The binder in this series covers a patch of the large ribosomal subunit protein uL23 from Pelotomaculum thermopropionicum where helices, strands and loops meet, mixing charged and hydrophobic side chains. It is a nanobody, and its residues are numbered sequentially along the chain.

Target sequence: MKDPRDILRKPVVTEKSTSLLQDNKYTFIVDPRANKTEIKEAVEKIFKVKVEKVNTMRVKGRIKRVRNIPGKTPDYKKAIVKLRQGDKIELFEGM

Starting nanobody: EVQLVESGGGLVQPGGSLTLSCAASGFTVSDYLMAWYRQAPGKKRELVAGIYFSGFTEYMDSVKGRFTISRDNAKNSVYLQMNSLRAEDTAVYYCARGKHFLLLSGRSVDSWGQGTLVTVSS

The two are predicted to dock like this:
Amino acid sequence: MKDPRDILRKPVVTEKSTSLLQDNKYTFIVDPRANKTEIKEAVEKIFKVKVEKVNTMRVKGRIKRVRNIPGKTPDYKKAIVKLRQGDKIELFEGM
Amino acid sequence: EVQLVESGGGLVQPGGSLTLSCAASGFTVSDYLMAWYRQAPGKKRELVAGIYFSGFTEYMDSVKGRFTISRDNAKNSVYLQMNSLRAEDTAVYYCARGKHFLLLSGRSVDSWGQGTLVTVSS
């Protein structure tokens, strides 16, 4: 099993993903080679929660410029993870 | 011993640019979530930008397109390039190391620098 730190790359915090928090759904950028089972296990291990459902979608890379040199960012995978009722992840909570 | 030392702050006119540097010691910056926070007088400390263990970045909405966080693993340093500065960017800027590799929360910070003052004024 891959290290969970290699599977979960960052949380996605946008207006749309924030609205999904009301449905106990959390959005992450994940390793594009990770399957739904690996993503579920990584979230459960990292955050000590139970995952009910994982949906994934592929997102194409974008063209960007570094010092006026064009390049394309790699494709990535987005995962929407629904937690069991009563479980939550404190993305913006203080310690 | 973990230390974070910020530099590069100063007085700048609106529309100007500054580069903040954070020299880290006692740990490897690429092993951690690293972030810049800022605190203006009378306001709470707020996240400005973060760079995750994976190398992905995050920015507060008001700085997107103007600020760029980066790291240099060979120099064990984190940078904040600030362009198109505005008066509302006036604050003390803090380098921070996250205790959790995915959580950008002020309470999930385990180490802070002393801060560097950025003043944007005509």
């Amino acid at each position: 099993m891959k290290d969970p730190r290699d599977i979960l790359r960052k949380p996605v915090v946008t207006e749309k993903s924030t609205s999904l928090l009301q449905d106990n759904k959390y959005t992450f950028i994940v390793d594009p080679r990770a399957n739904k089972t690996e993503i579920k296990e990584a979230v459960e291990k990292i955050f000590k929660v139970k995952v009910e459902k994982v949906n994934t979608m592929r997102v194409k890379g974008r063209i960007k410029r570094v010092r006026n040199i064009p390049g394309k960012t790699p494709d990535y995978k987005k995962a929407i993870v629904k937690l069991r009722q009563g479980d939550k992840i404190e993305l913006f909570e203080g310690m | 011993e973990v230390q974070l030392v910020e530099s590069g702050g100063g007085l700048v006119q609106p529309g100007g640019s500054l580069t903040l540097s954070c020299a880290a010691s006692g740990f490897t910056v690429s092993d951690y979530l690293m972030a810049w926070y800022r605190q203006a007088p009378g306001k709470k400390r707020e996240l400005v930008a973060g760079i995750y263990f994976s190398g992905f970045t995050e920015y507060m909405d008001s700085v997107k397109g103007r600020f760029t966080i980066s790291r240099d693993n060979a120099k064990n340093s984190v940078y904040l390039q600030m362009n198109s500065l505005r008066a509302e960017d006036t604050a003390v800027y803090y380098c921070a190391r996250g205790k959790h590799f995915l959580l950008l929360s002020g309470r999930s910070v385990d180490s802070w620098g002393q801060g560097t003052l950025v003043t944007v004024s005509s």

At the start, the binder's CDR2 loop lies along target R5, R9, K10 and P11, while CDR3 reaches across target L8, I46, F47, L91 and E93. Every structure and every effect on binding here is computed rather than measured. Each design is compared with its parent, the best design up to that point.

## Design 1: position 53

The variant with F to R at position 53 is predicted to have far higher affinity. The phenylalanine simply rests against target R5. Arginine keeps that contact, hydrogen-bonds to the R5 backbone and forms salt bridges with target D3 and D6. Pairing with these acids appears to outweigh the repulsion from the nearby positive R5. This design becomes the parent.

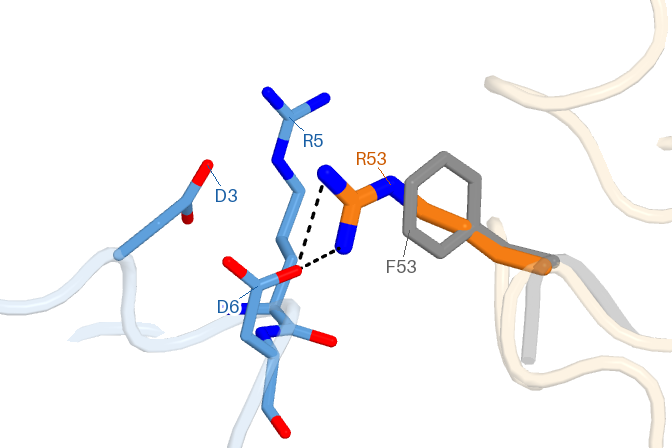
F to R at position 53, with the old side chain in gray, the new one in orange and target D3, R5 and D6 in blue. Each close-up shows one of several predicted models, with close polar atoms joined by dashes; the text follows the consensus of the predictions, so the two can differ.

## Design 2: position 101

The model estimates that F to P at position 101 boosts binding. Proline still touches target R5 but gives up target I46. Nearby, binder H100 gains a hydrogen bond to the I46 backbone, while binder R53 loses its bond to the R5 backbone and binder L102 leaves target K10 and P11. Proline restricts the backbone, so it may hold CDR3 in a useful shape. The edit is carried forward.

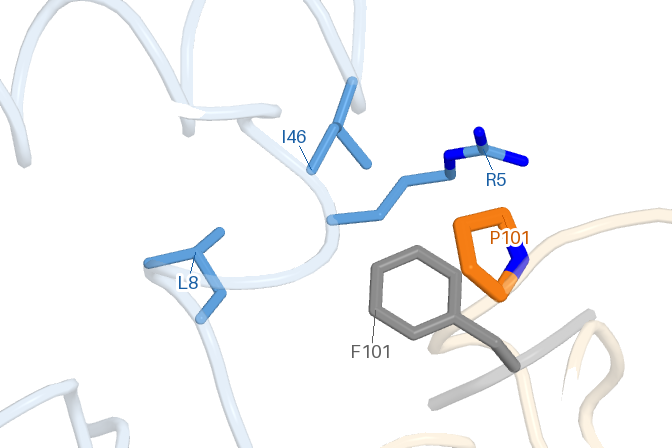
F to P at position 101, beside target R5, L8 and I46.

## Design 3: position 103

With L to Y at position 103, the modelled complex stays about as strong as before. Leucine sits against target F47 and L91. Tyrosine keeps L91 and exchanges F47 for target F92 and a hydrogen bond to target E90. The trade looks even, and the parent keeps its leucine.

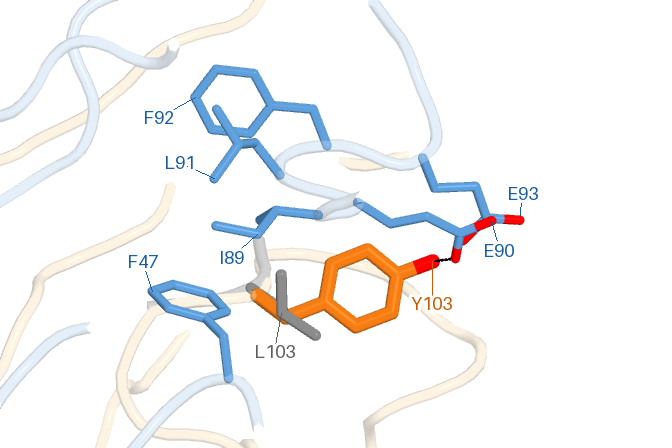
L to Y at position 103, among target F47, E90, L91 and F92.

## Design 4: position 105

S to A at position 105 in the binder is expected to leave affinity about the same. Serine only grazes target E93, and alanine settles against it. The hydroxyl seems to contribute little in this setting, and the edit is not kept.

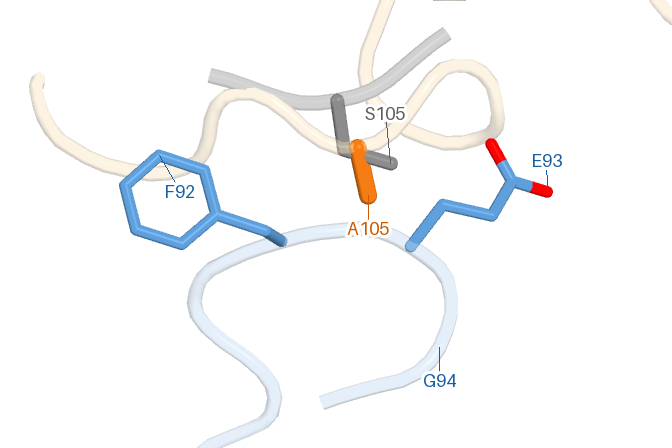
S to A at position 105, near target F92, E93 and G94.

## Design 5: position 58

Against uL23, E to W at position 58 makes for a worse predicted binder. Glutamate forms a salt bridge with target K10, whereas tryptophan leans on target F92. The hydrophobic contact apparently cannot repay the lost charge pair, so glutamate stays.

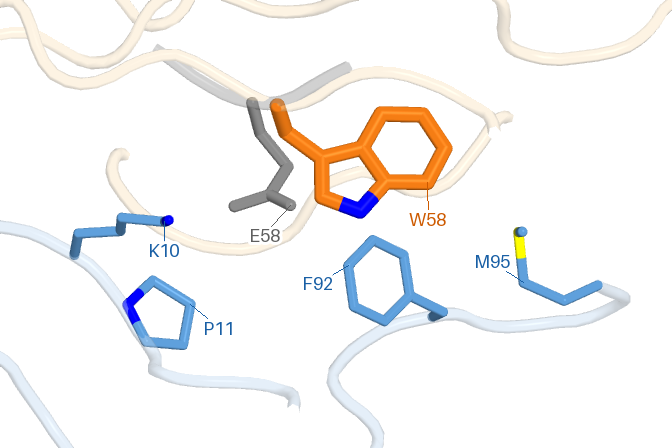
E to W at position 58, with target K10, P11 and F92.

## Design 6: position 56

Here F to W at position 56 keeps computed binding steady. Both rings lie against target R9, K10 and I29, and tryptophan also reaches target Y76. Phenylalanine probably covers the useful surface already, and the parent is unchanged.

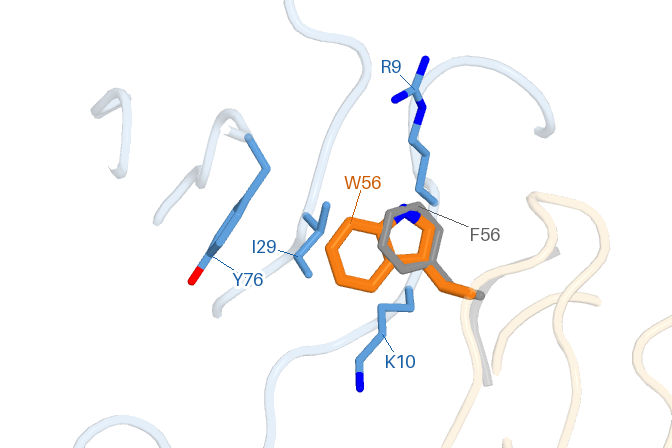
F to W at position 56, beside target R9, K10, I29 and Y76.

## Design 7: position 53

The variant with R to A at position 53 is predicted to have far lower affinity. Alanine makes no lasting contact with the target, so the salt bridges to target D3 and D6 disappear, along with the packing on target R5. This supports the idea that a long, positive side chain suits the spot. Arginine stays.

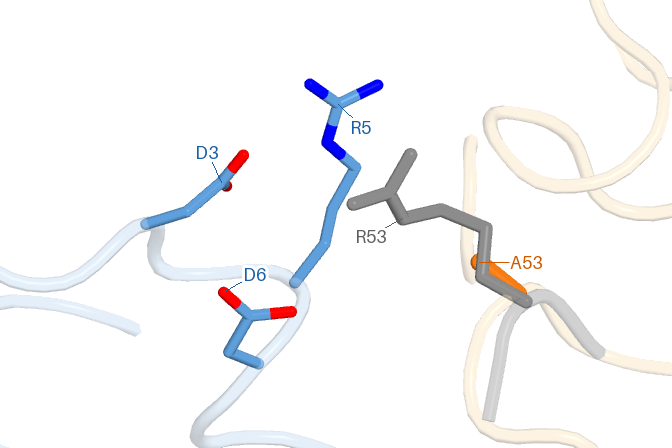
R to A at position 53, facing target D3, R5 and D6.

## Design 8: positions 52, 102 and 105

For Y to L at position 52, L to V at position 102 and S to G at position 105 together, the model estimates greatly diminished binding. In the parent, Y52 covers target K10 and P11, L102 meets target L8 and F47, and S105 brushes target E93. The variant cannot be placed reliably on the target, so its contacts are unknown. Smaller side chains may leave gaps, but no single edit can be blamed and none is kept.

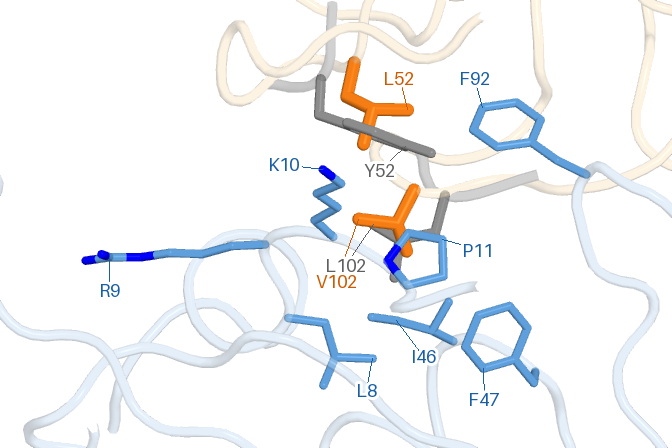
Y to L at position 52 and L to V at position 102, with target L8, K10, P11 and F47.

## Design 9: positions 52, 53 and 107

With Y to F at position 52, R to S at position 53 and R to K at position 107, the modelled complex weakens sharply. Binder F52 still covers target K10 and P11, and binder K107 skims target E93 as arginine does. Binder S53, however, loses hold of target D3, R5 and D6. That echoes design 7 and is a likely cause, though the other edits may contribute. The parent stands.

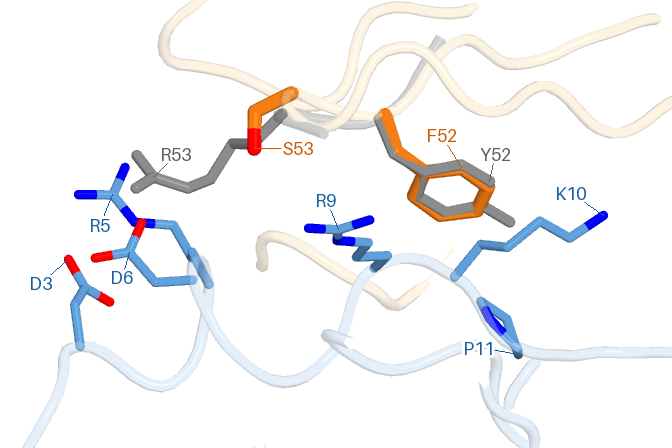
Y to F at position 52 and R to S at position 53, with target D3, R5, D6, K10 and P11.

## Design 10: position 52

Y to M at position 52 is expected to lower affinity greatly. Methionine touches target K10 and P11 just as tyrosine does, so the contacts alone do not explain the drop. A flat, rigid ring may fit this surface better than a flexible chain. Tyrosine is retained.

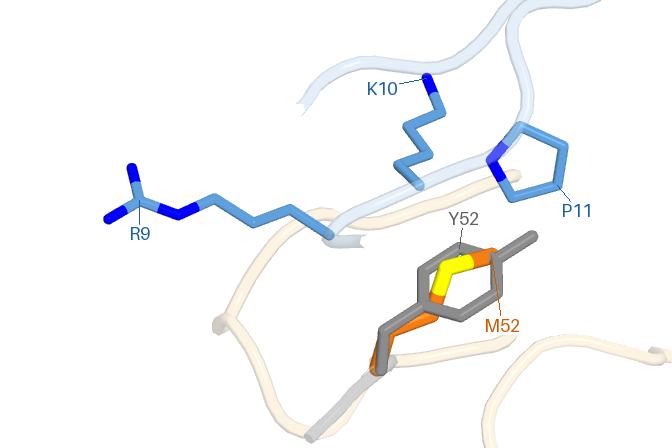
Y to M at position 52, against target R9, K10 and P11.

## Design 11: position 98

G to F at position 98 makes for an essentially unchanged binder in the prediction. Neither residue has a persistent contact with the target. Binder R107 picks up a salt bridge to target E90 without evident benefit, and the edit is left behind.

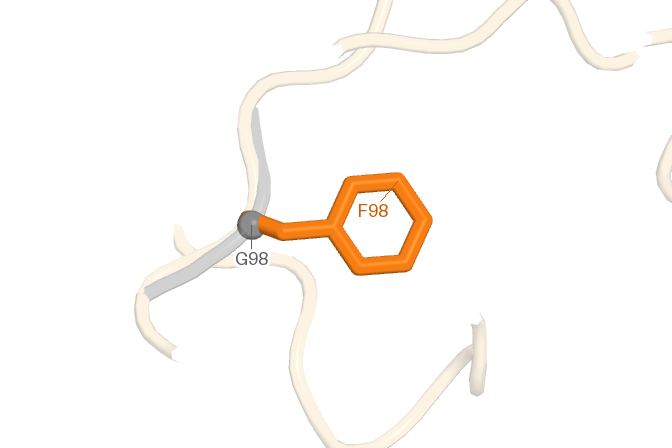
G to F at position 98, with no target residue close enough to be drawn.

## Design 12: positions 53, 54 and 57

Here R to K at position 53, S to G at position 54 and T to Y at position 57 together lower predicted binding steeply. The parent's R53 pairs with target D3 and D6, its S54 hydrogen-bonds to the backbone of target R9, and its T57 grazes target K10. No trustworthy binding arrangement emerges for the variant. Lysine's shorter reach or the missing serine hydroxyl could matter, but the effects cannot be separated. The parent is unchanged.

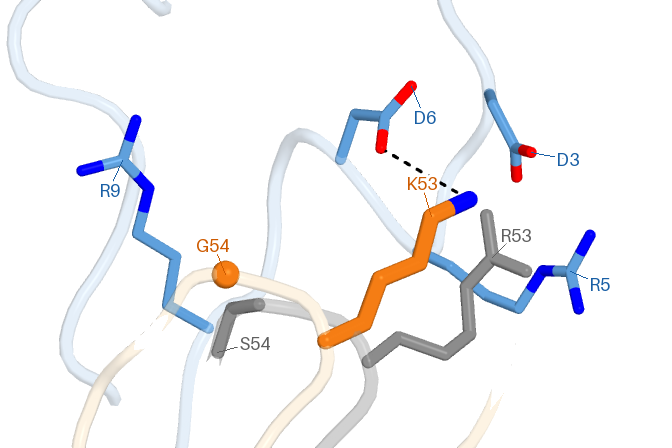
R to K at position 53 and S to G at position 54, near target D3, R5, D6 and R9.

## Design 13: position 101

The variant with P to Y at position 101 is predicted to lose affinity. Tyrosine keeps target R5 and adds target I46, much like the starting phenylalanine. Both aromatic residues rank below proline, suggesting that loop shape matters more here than extra contact. Proline stays.

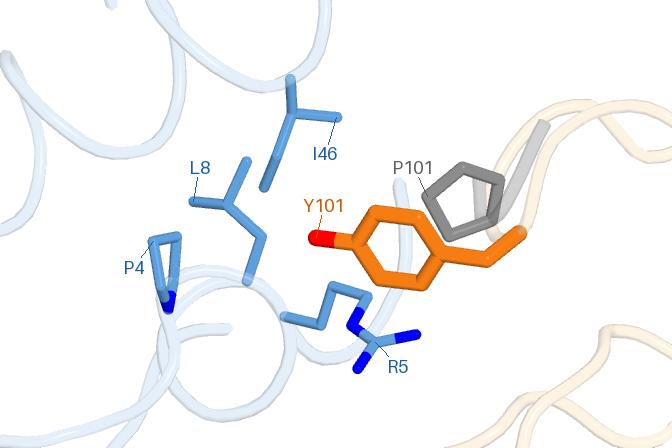
P to Y at position 101, beside target P4, R5, L8 and I46.

## Design 14: positions 52, 58 and 105

For Y to D at position 52, E to D at position 58 and S to H at position 105, the model estimates much weaker binding. Where this variant sits is uncertain. It lacks the ring that covers target K10 and P11, shortens the acid that pairs with K10 and adds bulk near target E93. Any of these could contribute, and none is carried forward.

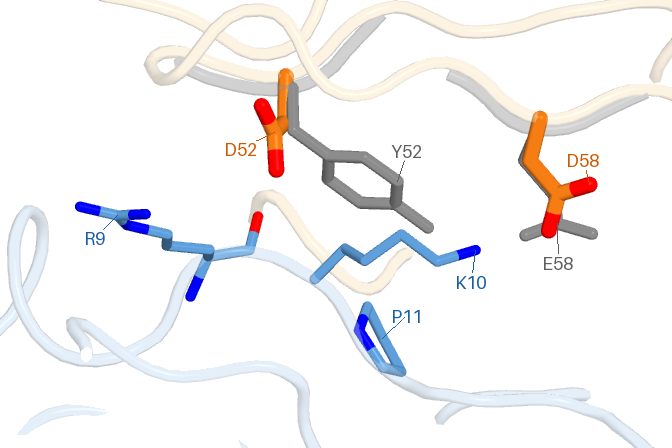
Y to D at position 52 and E to D at position 58, laid onto the parent's pose beside target R9, K10 and P11.

## Design 15: position 54

Owing to S to W at position 54, the modelled complex becomes far weaker. Serine lies against target R9 and hydrogen-bonds to its backbone. Tryptophan touches target D6 and R9 but loses that bond. A small polar side chain seems better suited this close to the target's strand, so serine remains.

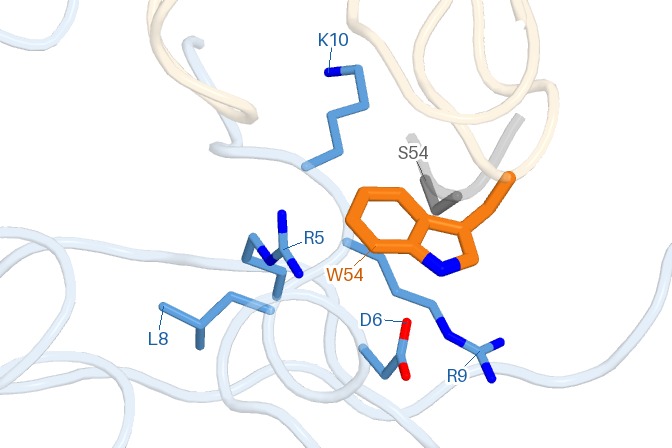
S to W at position 54, with target D6, R9 and their neighbors.

## Design 16: positions 57, 103 and 106

Together, T to Y at position 57, L to I at position 103 and G to V at position 106 are expected to raise affinity. Tyrosine only brushes target K10, as threonine does. Isoleucine keeps leucine's contacts with target F47 and L91, and valine adds a faint touch on target E93. These small shifts do not explain the gain. The beta-branched residues might stiffen CDR3, but the credit belongs to the set, which forms the new parent.

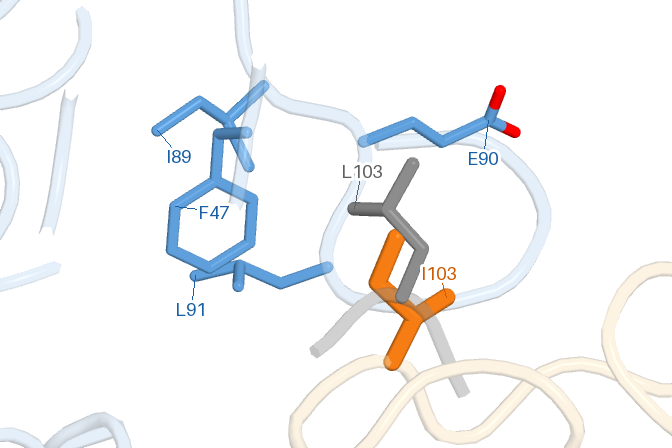
L to I at position 103, among target F47, I89, E90 and L91.

## Design 17: position 100

Against uL23, H to N at position 100 makes for a better predicted binder. Asparagine keeps the hydrogen bond to the backbone of target I46 while shedding histidine's packing on target I46 and F47. Binder P101 and L102 now reach I46, and binder V106 gains a backbone hydrogen bond with target E93. The smaller side chain may let the loop settle closer. This design becomes the parent.

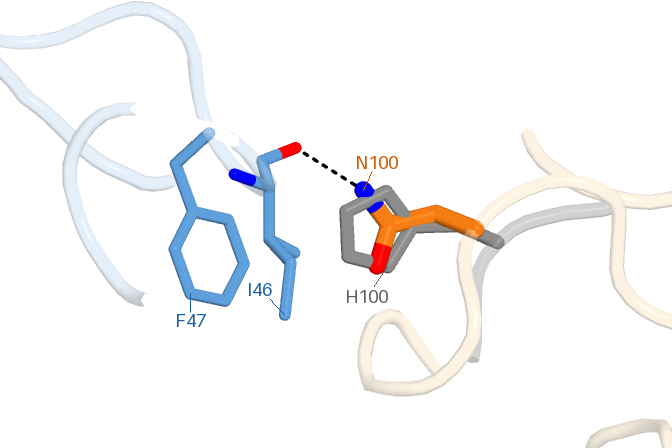
H to N at position 100, next to target I46 and F47.

## Design 18: position 52

Here Y to R at position 52 lowers computed binding by a wide margin. Arginine still lies on target K10 and P11, but K10 loses its salt bridge with binder E58 and a backbone hydrogen bond with binder Y57. A positive charge beside this lysine plausibly disturbs those pairings. The edit is dropped.

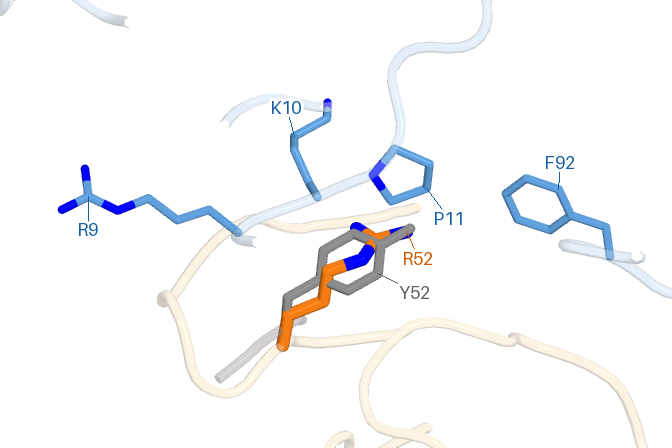
Y to R at position 52, with target R9, K10, P11 and F92.

## What this target wants

Design 17 is the best of the series and is predicted to bind far better than the start. It carries R53, Y57, N100, P101, I103 and V106.

Final sequence: EVQLVESGGGLVQPGGSLTLSCAASGFTVSDYLMAWYRQAPGKKRELVAGIYRSGFYEYMDSVKGRFTISRDNAKNSVYLQMNSLRAEDTAVYYCARGKNPLILSVRSVDSWGQGTLVTVSS

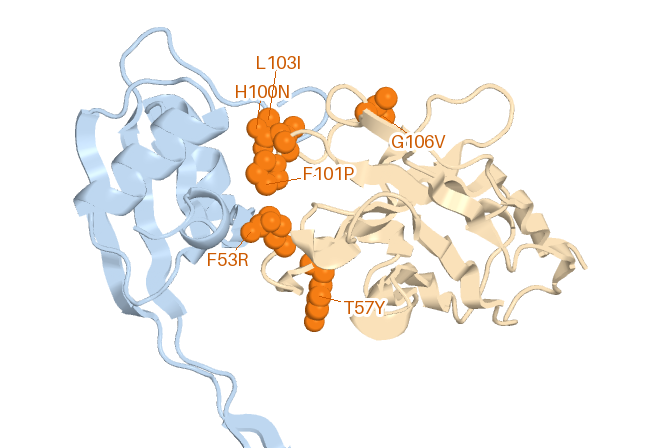
The whole final complex, with the target in pale blue, the binder in pale orange and the side chains that differ from the start as orange spheres.

In CDR2, the predictions favor tyrosine at position 52 over target K10 and P11, and arginine at 53 near target D3 and D6, with the D6 salt bridge persisting in the final design. They also favor a small hydrogen-bonding residue at 54 for the backbone of target R9, and glutamate at 58 to pair with target K10. At 56, phenylalanine and tryptophan serve about equally.

In CDR3, they favor asparagine at 100 for the backbone of target I46, followed by proline at 101. Aliphatic side chains at 102 and 103 cover target L8, I46, F47 and L91, although binder I103 is supported only as a set with Y57 and V106. Binder residues 104 to 107 line the target loop from E90 to E93 with mostly polar contacts. Positions 98 and 105 tolerate the single edits tried.

The predictions argue against methionine or arginine at 52, a short side chain at 53, tryptophan at 54 or 58, and an aromatic ring at 101. On this surface, they tend to favor well-placed charge pairs and hydrogen bonds over added bulk.